The starting design was a 125-residue nanobody, modelled against a cupin from Rhodospirillales. All structures here were computed, as was every judgment of whether a change helped, hurt or preserved binding; nothing was measured.

Target sequence: MQDIREESEEVLYTTADIATAGDADIAALKERAARNPRKRCRLCTHSDSLAELHGMLIVHGRDAYVRPHRHAGKAETLHVIEGTAVLVVFDGDGAITRAEALAPVGSGRSFYYRMPEGVFHSLLITSDWLVFYESTTGPFDRTKTENAPWSPEDGDDDDVKDYMARLLGEADCLAANSEK

Starting nanobody: QVQLVESGGGSVQAGGSLRLSCVASGDTSNLLTIGWFRQAPGKEREGVAALVLLYDFPYYADSVKGRFTVSLDNAKNTVYLQMNSLKPEDTALYYCAARLFYNRDDPPRALKRYWGQGTQVTVSA

Modelled complex:
């Protein structure tokens, strides 16, 4: 990877005016993700958190916890590039109302979603790696993201594993009807 | 390629017990989930219980929790569904089902669920 600024062990920014990403960038992101505790790393193709358009190439390892959350005042998109996941959507009490299998283009499954504001959602990773591109509007404002109150916090490792296992079992049972 | 073969279905009176078996064969090295679904006449297929192998975690639908137990015998590649305190509403065709854990080194077609043929469970009042 060339022309990058490291914001943290999980967050890189391109310094190039015209940003491109390919297989070598994915490999570098996986290498970084494998060495950090949360098993995730992203390359932001926008210049900084104040940009109006945010676009990110993101890598999550199989154990990465996507805490259920929702956004106020913005929508976001996701494109699966490599691997598989289950998109889960929750009601306000934490029950799963929708489970959608995601996989790369050409698989016969959805490879894309747009998530409107106000919808609690998460991803359950079902491959060694999930590689995806995410876009949303900026500027970044942490106060516009609400973590689901029923969900365990990052760092509560045993609670997180039990929670993800329960969600995957529930989603697997629900998804049978949608996979016919 | 994974093949699933169910057995152990039959007729029993309410309050009785049955144990279903599902033998998995073929390329079973990368199982993500393996579990049980059922379909009653005029109803949609519903998930009953699953082993989430990624986390070694048994999941149960609310309608069977406390009455059914799912377990795995790794040596025999066999998943069991122990069904206790059976009720007439448990009458259904029971299917074993499995999903594989996707790996980039595997063919990109490892995304579908594998199904057995089903085994009938009938619970009389």
């Amino acid at each position: 990877m060339q022309d990058i600024r490291e914001e943290s062990e999980e967050v890189l920014y391109t310094t190039a005016d015209i940003a491109t990403a390919g297989d070598a960038d994915i490999a570098a992101l996986k290498e970084r993700a494998a060495r950090n505790p949360r098993k995730r790393c992203r390359l932001c193709t926008h210049s900084d958190s104040l940009a109006e358009l945010h676009g990110m190439l993101i890598v999550h390892g199989r154990d990465a916890y996507v805490r259920p959350h929702r956004h106020a005042g913005k929508a976001e998109t996701l494109h699966v590039i490599e691997g598989t996941a289950v998109l889960v959507v929750f009601d306000g009490d934490g029950a799963i109302t929708r489970a959608e299998a995601l996989a790369p283009v050409g698989s016969g499954r959805s490879f894309y979603y747009r998530m409107p504001e106000g919808v609690f959602h998460s991803l359950l990773i079902t491959s060694d790696w999930l590689v995806f591109y995410e876009s949303t509007t900026g500027p970044f404002d942490r106060t516009k993201t609400e973590n689901a109150p029923w969900s365990p916090e990052d760092g509560d490792d045993d609670d997180v594993k039990d929670y993800m296992a329960r969600l995957l079992g529930e989603a697997d049972c629900l998804a049978a009807n949608s996979e016919k | 390629q994974v093949q699933l073969v169910e057995s152990g279905g039959g007729s029993v009176q309410a309050g009785g017990s049955l144990r279903l078996s599902c033998v998995a064969s073929g390329d079973t090295s990368n199982l993500l989930t393996i579990g049980w679904f059922r379909q009653a006449p005029g109803k949609e297929r519903e998930g009953v219980a699953a082993l989430v192998l990624l986390y070694d975690f048994p999941y149960y639908a609310d309608s069977v929790k406390g009455r059914f137990t799912v377990s795995l015998d790794n040596a025999k590649n066999t998943v069991y569904l122990q069904m206790n305190s059976l009720k007439p509403e448990d009458t259904a065709l029971y299917y074993c089902a499995a999903r594989l854990f996707y790996n980039r080194d595997d063919p990109p077609r490892a995304l579908k669920r594998y199904w057995g043929q089903g085994t009938q469970v009938t619970v009389s009042a």

Numbering runs sequentially along each chain and follows no antibody scheme.

The nanobody lay along the target's C-terminal helix. Its CDR2 residues V52, Y55, F57 and Y59 covered the stretch from target M164 to C173, and framework F37 rested on C173 and A176. Binder T33 hydrogen-bonded to target D172, while the CDR3 arginines R99 and R113 formed salt bridges with D172 and E179. Binder L32, F101, Y102 and L111 reached neighboring target loops, around T84, S107 and T126.

## Step 1: F57Y, F101G, R104E, R109G

Binder F57 had rested on target A165 and R166, and F101 on R62 and T126 through D128. Binder R104 paired with target E82, near the like-charged K30, while the binder's own R109 had no stable contact.

The variant was predicted to bind worse than the starting design. Y57 kept the same partners and G109 made a backbone hydrogen bond with target S107, but G101 and E104 lost touch with the target. Losing a ring and a salt bridge plausibly cost more than was gained, though no substitution was isolated.

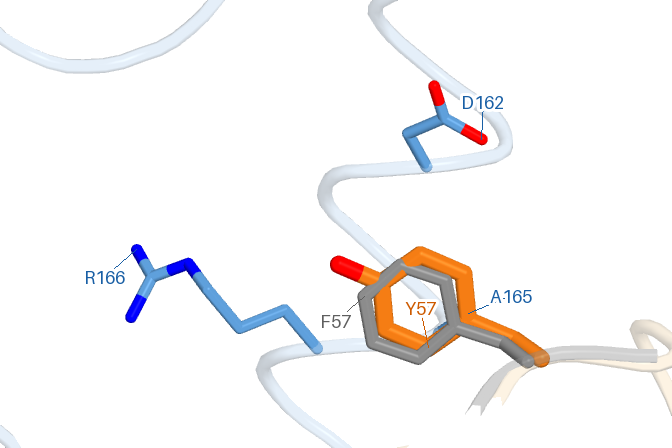
F57Y near target D162, A165 and R166, with the old side chain gray, the new one orange and target residues blue. Each close-up shows one of several predicted models, with close polar atoms joined by dashes; the text follows the consensus of the predictions, so the two can differ.

## Step 2: Y55L, F57E, Y59W, R99G

The binder's three aromatics had covered the target helix from M164 to C173, and R99 had paired with D172 and E179.

This variant bound far worse in the prediction. It had no reliable placement, so new contacts could not be read. Reshaping the aromatic face while deleting a positive charge may have removed too much at once.

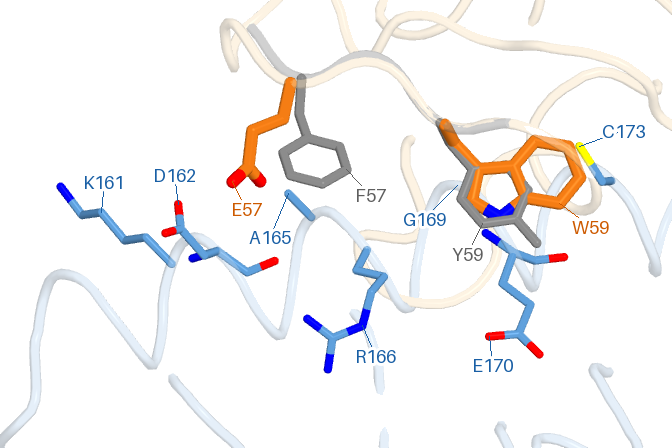
Y59W and F57E laid onto the earlier pose, near target A165, R166, E170 and C173.

## Step 3: A50L

Binder A50, in CDR2, had only grazed target D172.

The bottom line on A50L was improved predicted binding, making it the best design so far. L50 packed against target D172 and C173, and binder Y55 gained contact with L168. Leucine probably filled space over the helix that alanine's methyl group left empty.

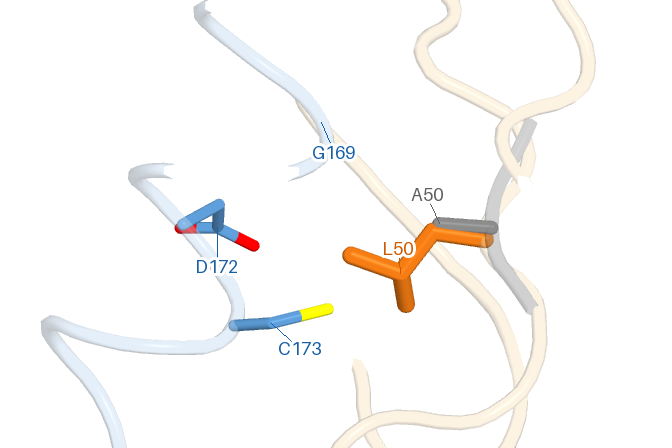
A50L beside target G169, D172 and C173.

## Step 4: V52P

Binder V52 had packed against target L168.

The V52P variant was predicted to bind far worse than the best design so far, and no dependable pose emerged. Proline restricts the backbone and lacks an amide hydrogen, so it may have distorted CDR2 where the loop meets the helix.

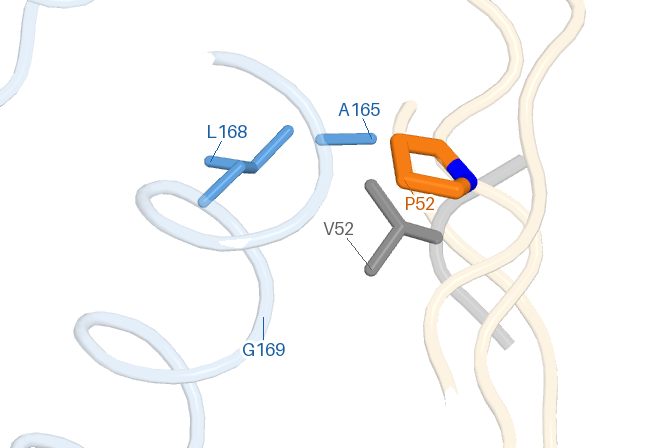
V52P near target A165, L168 and G169.

## Step 5: L50F, R99V, P108F, K112R

Binder L50 had contacted target D172 and C173, and R99 had bridged to D172 and E179. Binder P108 rested on target S107, and K112 brushed target R109.

The variant bound worse, as modelled. F50 reached G169 as well as leucine's partners, but V99, F108 and R112 made only glancing contacts, and binder T33 stopped packing on D172. The lost salt bridges were a likely cause, although the substitutions could not be separated.

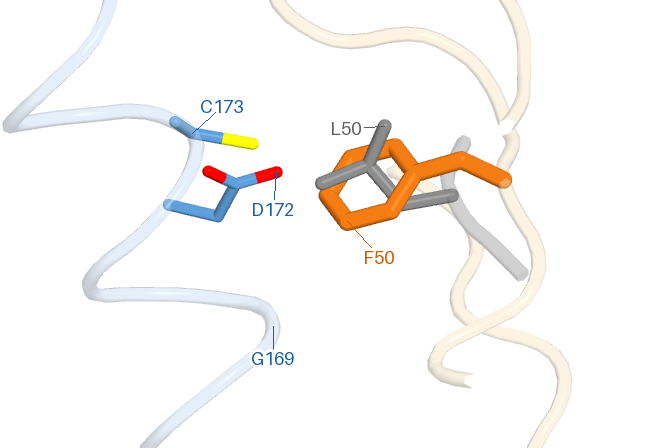
L50F beside target G169, D172 and C173.

## Step 6: R113E

Binder R113, at the end of CDR3, had formed salt bridges with target D172 and E179, hydrogen-bonded to the D172 backbone and lain against A176.

The predicted result of R113E was much poorer binding. E113 found a salt bridge with target R109 but kept none of arginine's helix contacts. An acid was probably a poor match for this acidic part of the helix, even with a new partner.

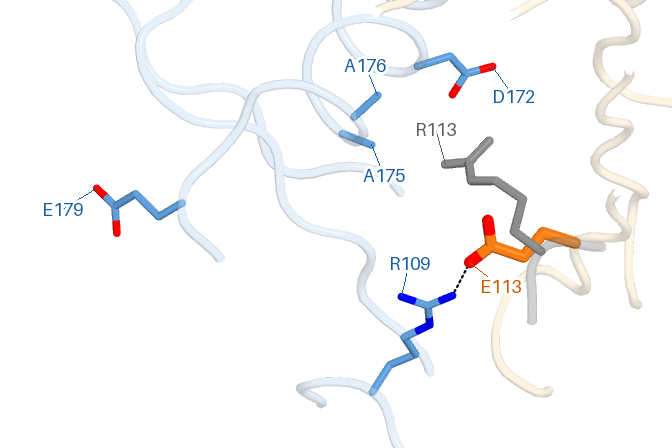
R113E among target R109, D172, A176 and E179.

## Step 7: Y59E

Binder Y59 had lain across target G169, E170 and C173.

The Y59E variant was predicted to bind far worse and could not be placed with confidence. Glycine leaves a flat patch on a helix that a ring can cover. Glutamate probably gave up that fit while bringing negative charge close to E170.

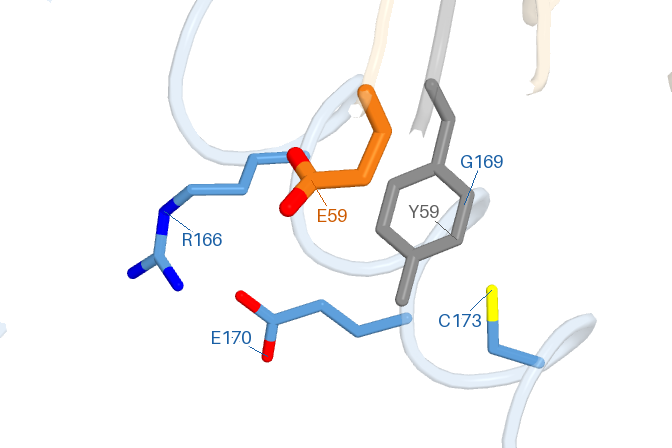
Y59E near target R166, G169, E170 and C173.

## Step 8: L50F

This substitution from step 5 now came alone, replacing the binder leucine that touched target D172 and C173.

The variant bound far worse in the prediction. F50 retained only C173, while binder T33 lost its packing on D172 and framework W115 lost A176. The rigid ring may have kept its neighbors from seating on the helix. The contacts did not explain why the loss was milder in step 5.

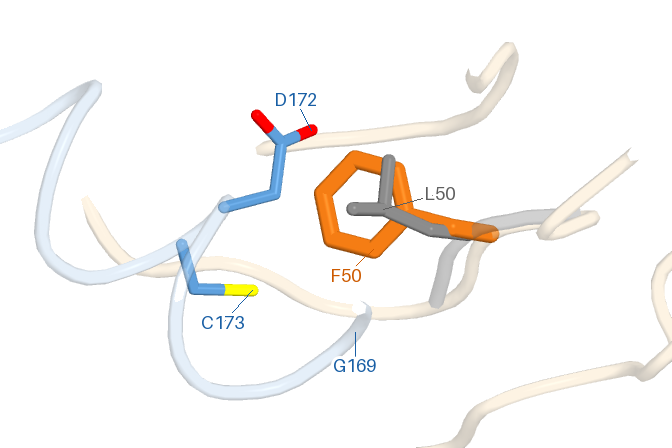
L50F alone, with target G169, D172 and C173.

## Step 9: L32I, L50Y, Y55M, F101Y

Binder L32 had touched target T126, and L50 had touched D172 and C173. Y55 covered target M164, A165 and L168, while F101 met R62, T126 and S127.

Predicted binding was about unchanged, and the best design so far stood. The pose shifted, with Y50 hydrogen-bonding to the backbone of target A165 and G169. I32 kept T126, M55 lost L168, Y101 barely reached T126, and binder T33 let go of D172. New contacts apparently offset the losses, so a ring at position 50 was tolerable in this different arrangement.

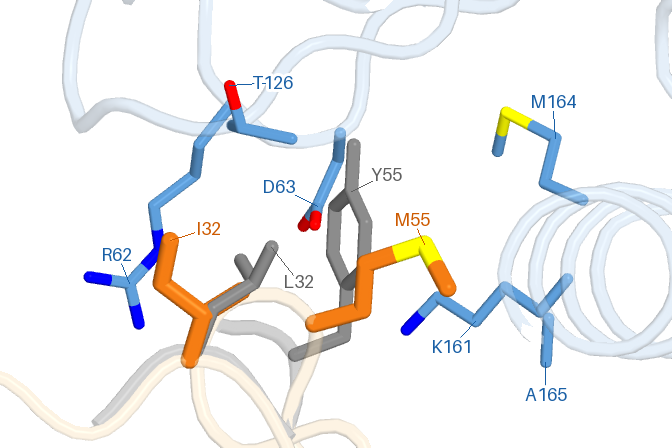
Y55M and L32I, with the old binder laid onto the new pose, near target T126, M164 and A165.

## Step 10: V52M, L54T, F101Q, Y102F

Binder V52 had packed on target L168, and L54 had skimmed R62, I125, T126 and L168. F101 met target R62, T126 and S127, and Y102 met G83, T84 and S127.

The variant was predicted to bind far worse, with no trustworthy pose. A longer side chain at 52 or greater polarity at 54 and 101 could have spoiled the packing, but the cause remained unresolved.

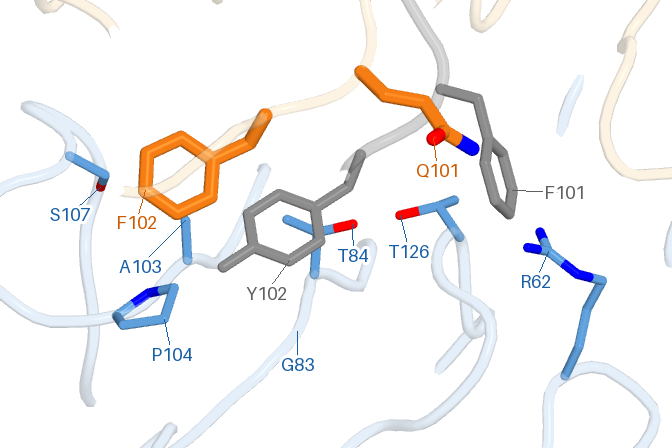
Y102F and F101Q near target R62, G83, T84 and T126.

## Step 11: T33A

Binder T33, in CDR1, had both hydrogen-bonded to and packed against target D172.

The T33A variant bound worse, as computed. A33 hardly reached D172, and a new contact between binder L111 and target A103 did not compensate. The threonine hydroxyl probably mattered as a partner for the aspartate.

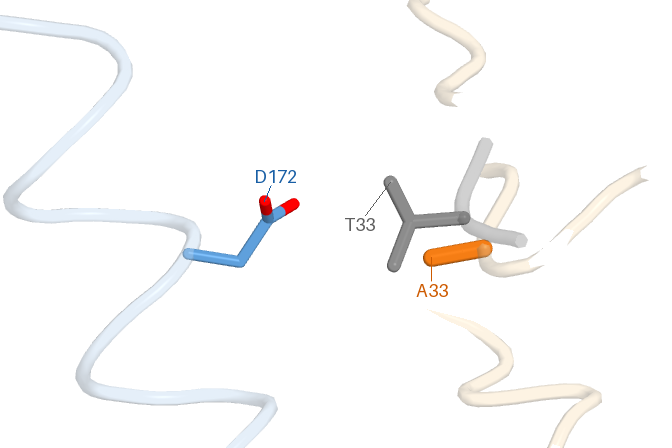
T33A beside target D172.

## Step 12: R99L

Binder R99 had formed salt bridges with target D172 and E179.

The bottom line on R99L was poorer predicted binding. L99 only brushed D172, and binder Y102 came away from target G83, T84 and S127. Leucine could not pair with the acids, which likely explained much of the loss.

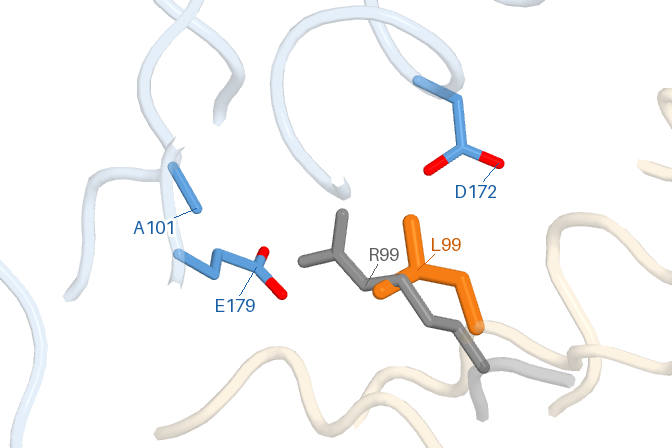
R99L near target A101, D172 and E179.

## Step 13: L54I, R99F, F101V, L111F

Binder L54 had made light contacts around target T126 and L168, R99 had paired with D172 and E179, and F101 had met R62, T126 and S127. L111 touched target T84 and made a backbone hydrogen bond to target R109.

The variant was predicted to bind better and became the best design so far, carrying all four substitutions forward. I54 packed on target L168, F99 on D172 and V101 on T84. F111 kept the hydrogen bond and spread across target T84, A101 and R109. The added packing may have outweighed the loss of the salt bridges and of binder Y102's loop contacts, but no single substitution could be credited.

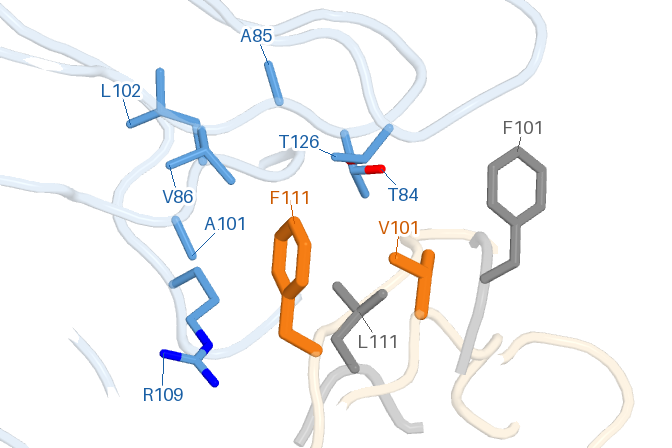
L111F and F101V near target T84, V86, A101, R109 and T126.

## Step 14: A110P

Binder A110, in CDR3, had only just reached target S107.

The A110P variant bound about equally in the prediction and was not kept. P110 packed against target T84, A103 and S107. This position evidently accepted proline, but the extra contact brought no clear benefit.

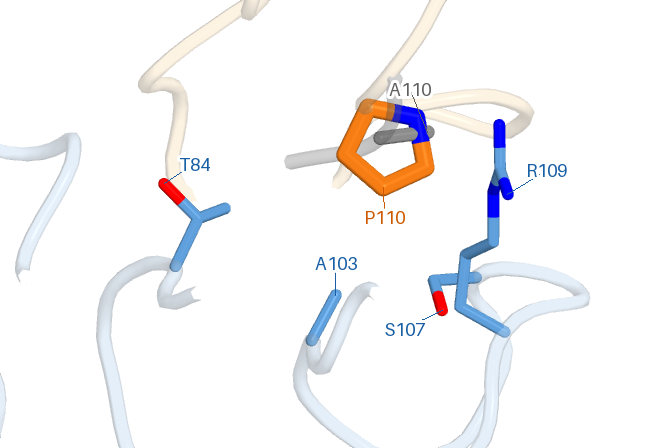
A110P near target T84, A103, S107 and R109.

## Step 15: F99R

This substitution restored the binder's original arginine where F99 had packed on target D172.

The predicted result was improved binding, and the variant became the best design so far. R99 regained its salt bridges with D172 and E179, despite the nearby positive charge of target R109, and binder Y102 picked up T84 and P104. Charge pairing seemed to suit this site better than nonpolar packing, suggesting that step 13 had gained in spite of R99F.

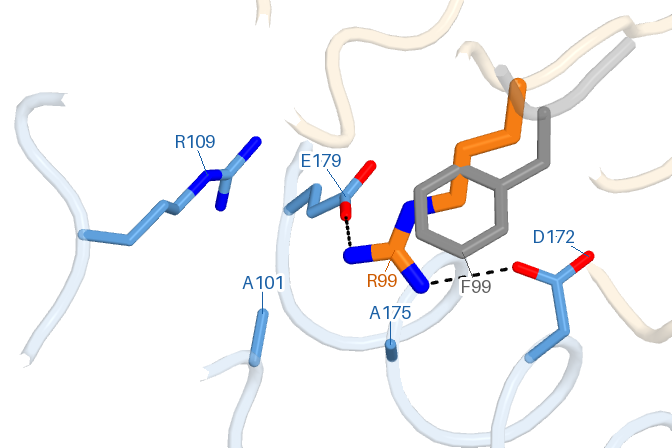
F99R among target R109, D172 and E179.

## Step 16: F57L

Binder F57 had rested on target D162, A165 and R166.

The F57L variant was predicted to bind about as well and was not carried forward. L57 packed on target K161 and A165. A smaller nonpolar side chain seemed sufficient at this end of the helix.

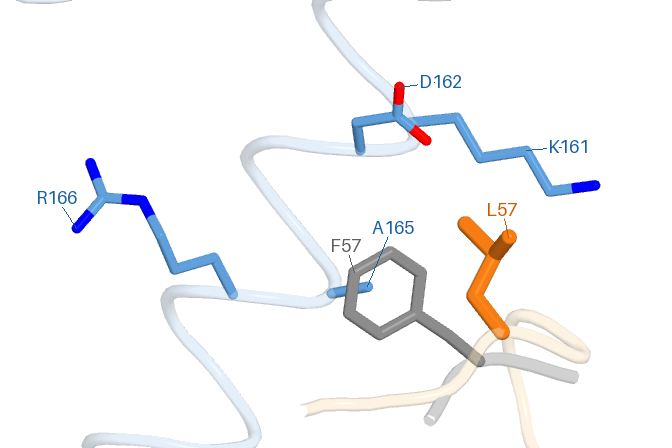
F57L near target K161, D162, A165 and R166.

## Step 17: R113E

The charge reversal from step 6 was repeated on the best design so far, where binder R113 still engaged target D172, A176 and E179.

The variant bound far worse in the prediction. E113 sat near the like-charged E179, and binder Y102 lost target T84 and P104. A large loss in both backgrounds suggested that arginine's hold on the acidic helix was central.

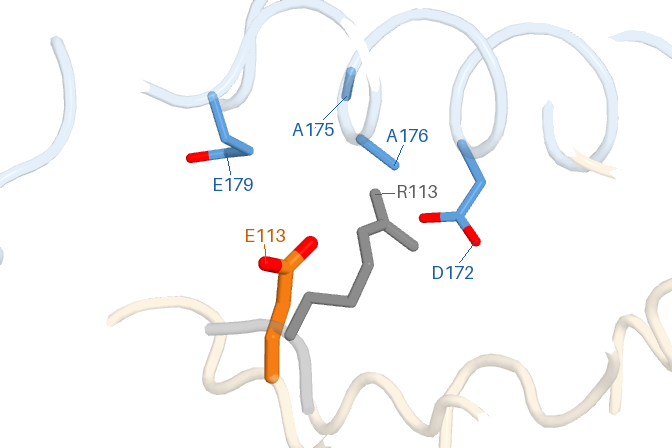
R113E near target D172, A175, A176 and E179.

## The best design and what the target wants

The best design overall came from step 15 and differed from the start by A50L, L54I, F101V and L111F. It was predicted to bind far better than the starting nanobody, with a confidently modelled interface.

Final nanobody: QVQLVESGGGSVQAGGSLRLSCVASGDTSNLLTIGWFRQAPGKEREGVALLVLIYDFPYYADSVKGRFTVSLDNAKNTVYLQMNSLKPEDTALYYCAARLVYNRDDPPRAFKRYWGQGTQVTVSA

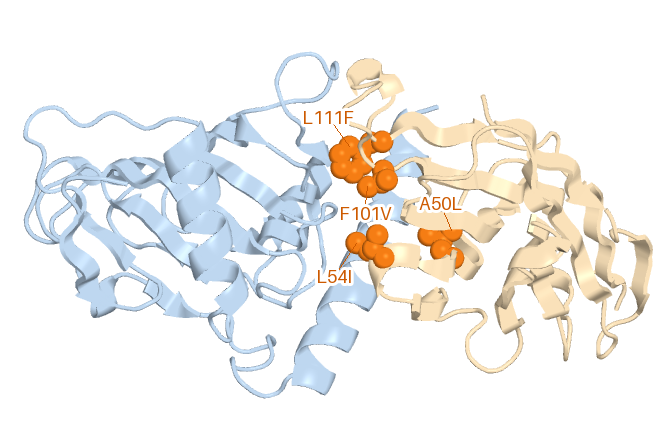
The whole final complex, with the target pale blue, the binder pale orange and side chains that differ from the start as orange spheres.

The predictions favored a binder that meets the target's acidic pair, D172 and E179, with arginines at 99 and 113 and a hydrogen-bonding threonine at 33. Along the rest of the helix they favored close packing: leucine at 50 against target D172 and C173, valine at 52 against L168, and tyrosine at 59 over G169. Binder position 57 accepted either phenylalanine or leucine, and 110 either alanine or proline.

Binder I54, V101 and F111 were favored only as a group. In the final model, I54 bridged target T126 and L168, V101 touched T126, and F111 covered T84, V86, A101 and R109, so nonpolar side chains appeared to suit this surface beside the helix.

The predictions argued most strongly against glutamate at binder 59 or 113, proline at 52 and phenylalanine alone at 50, and also against uncharged replacements at 99 or alanine at 33. Added packing looked most useful when it left the polar contacts around target D172 intact.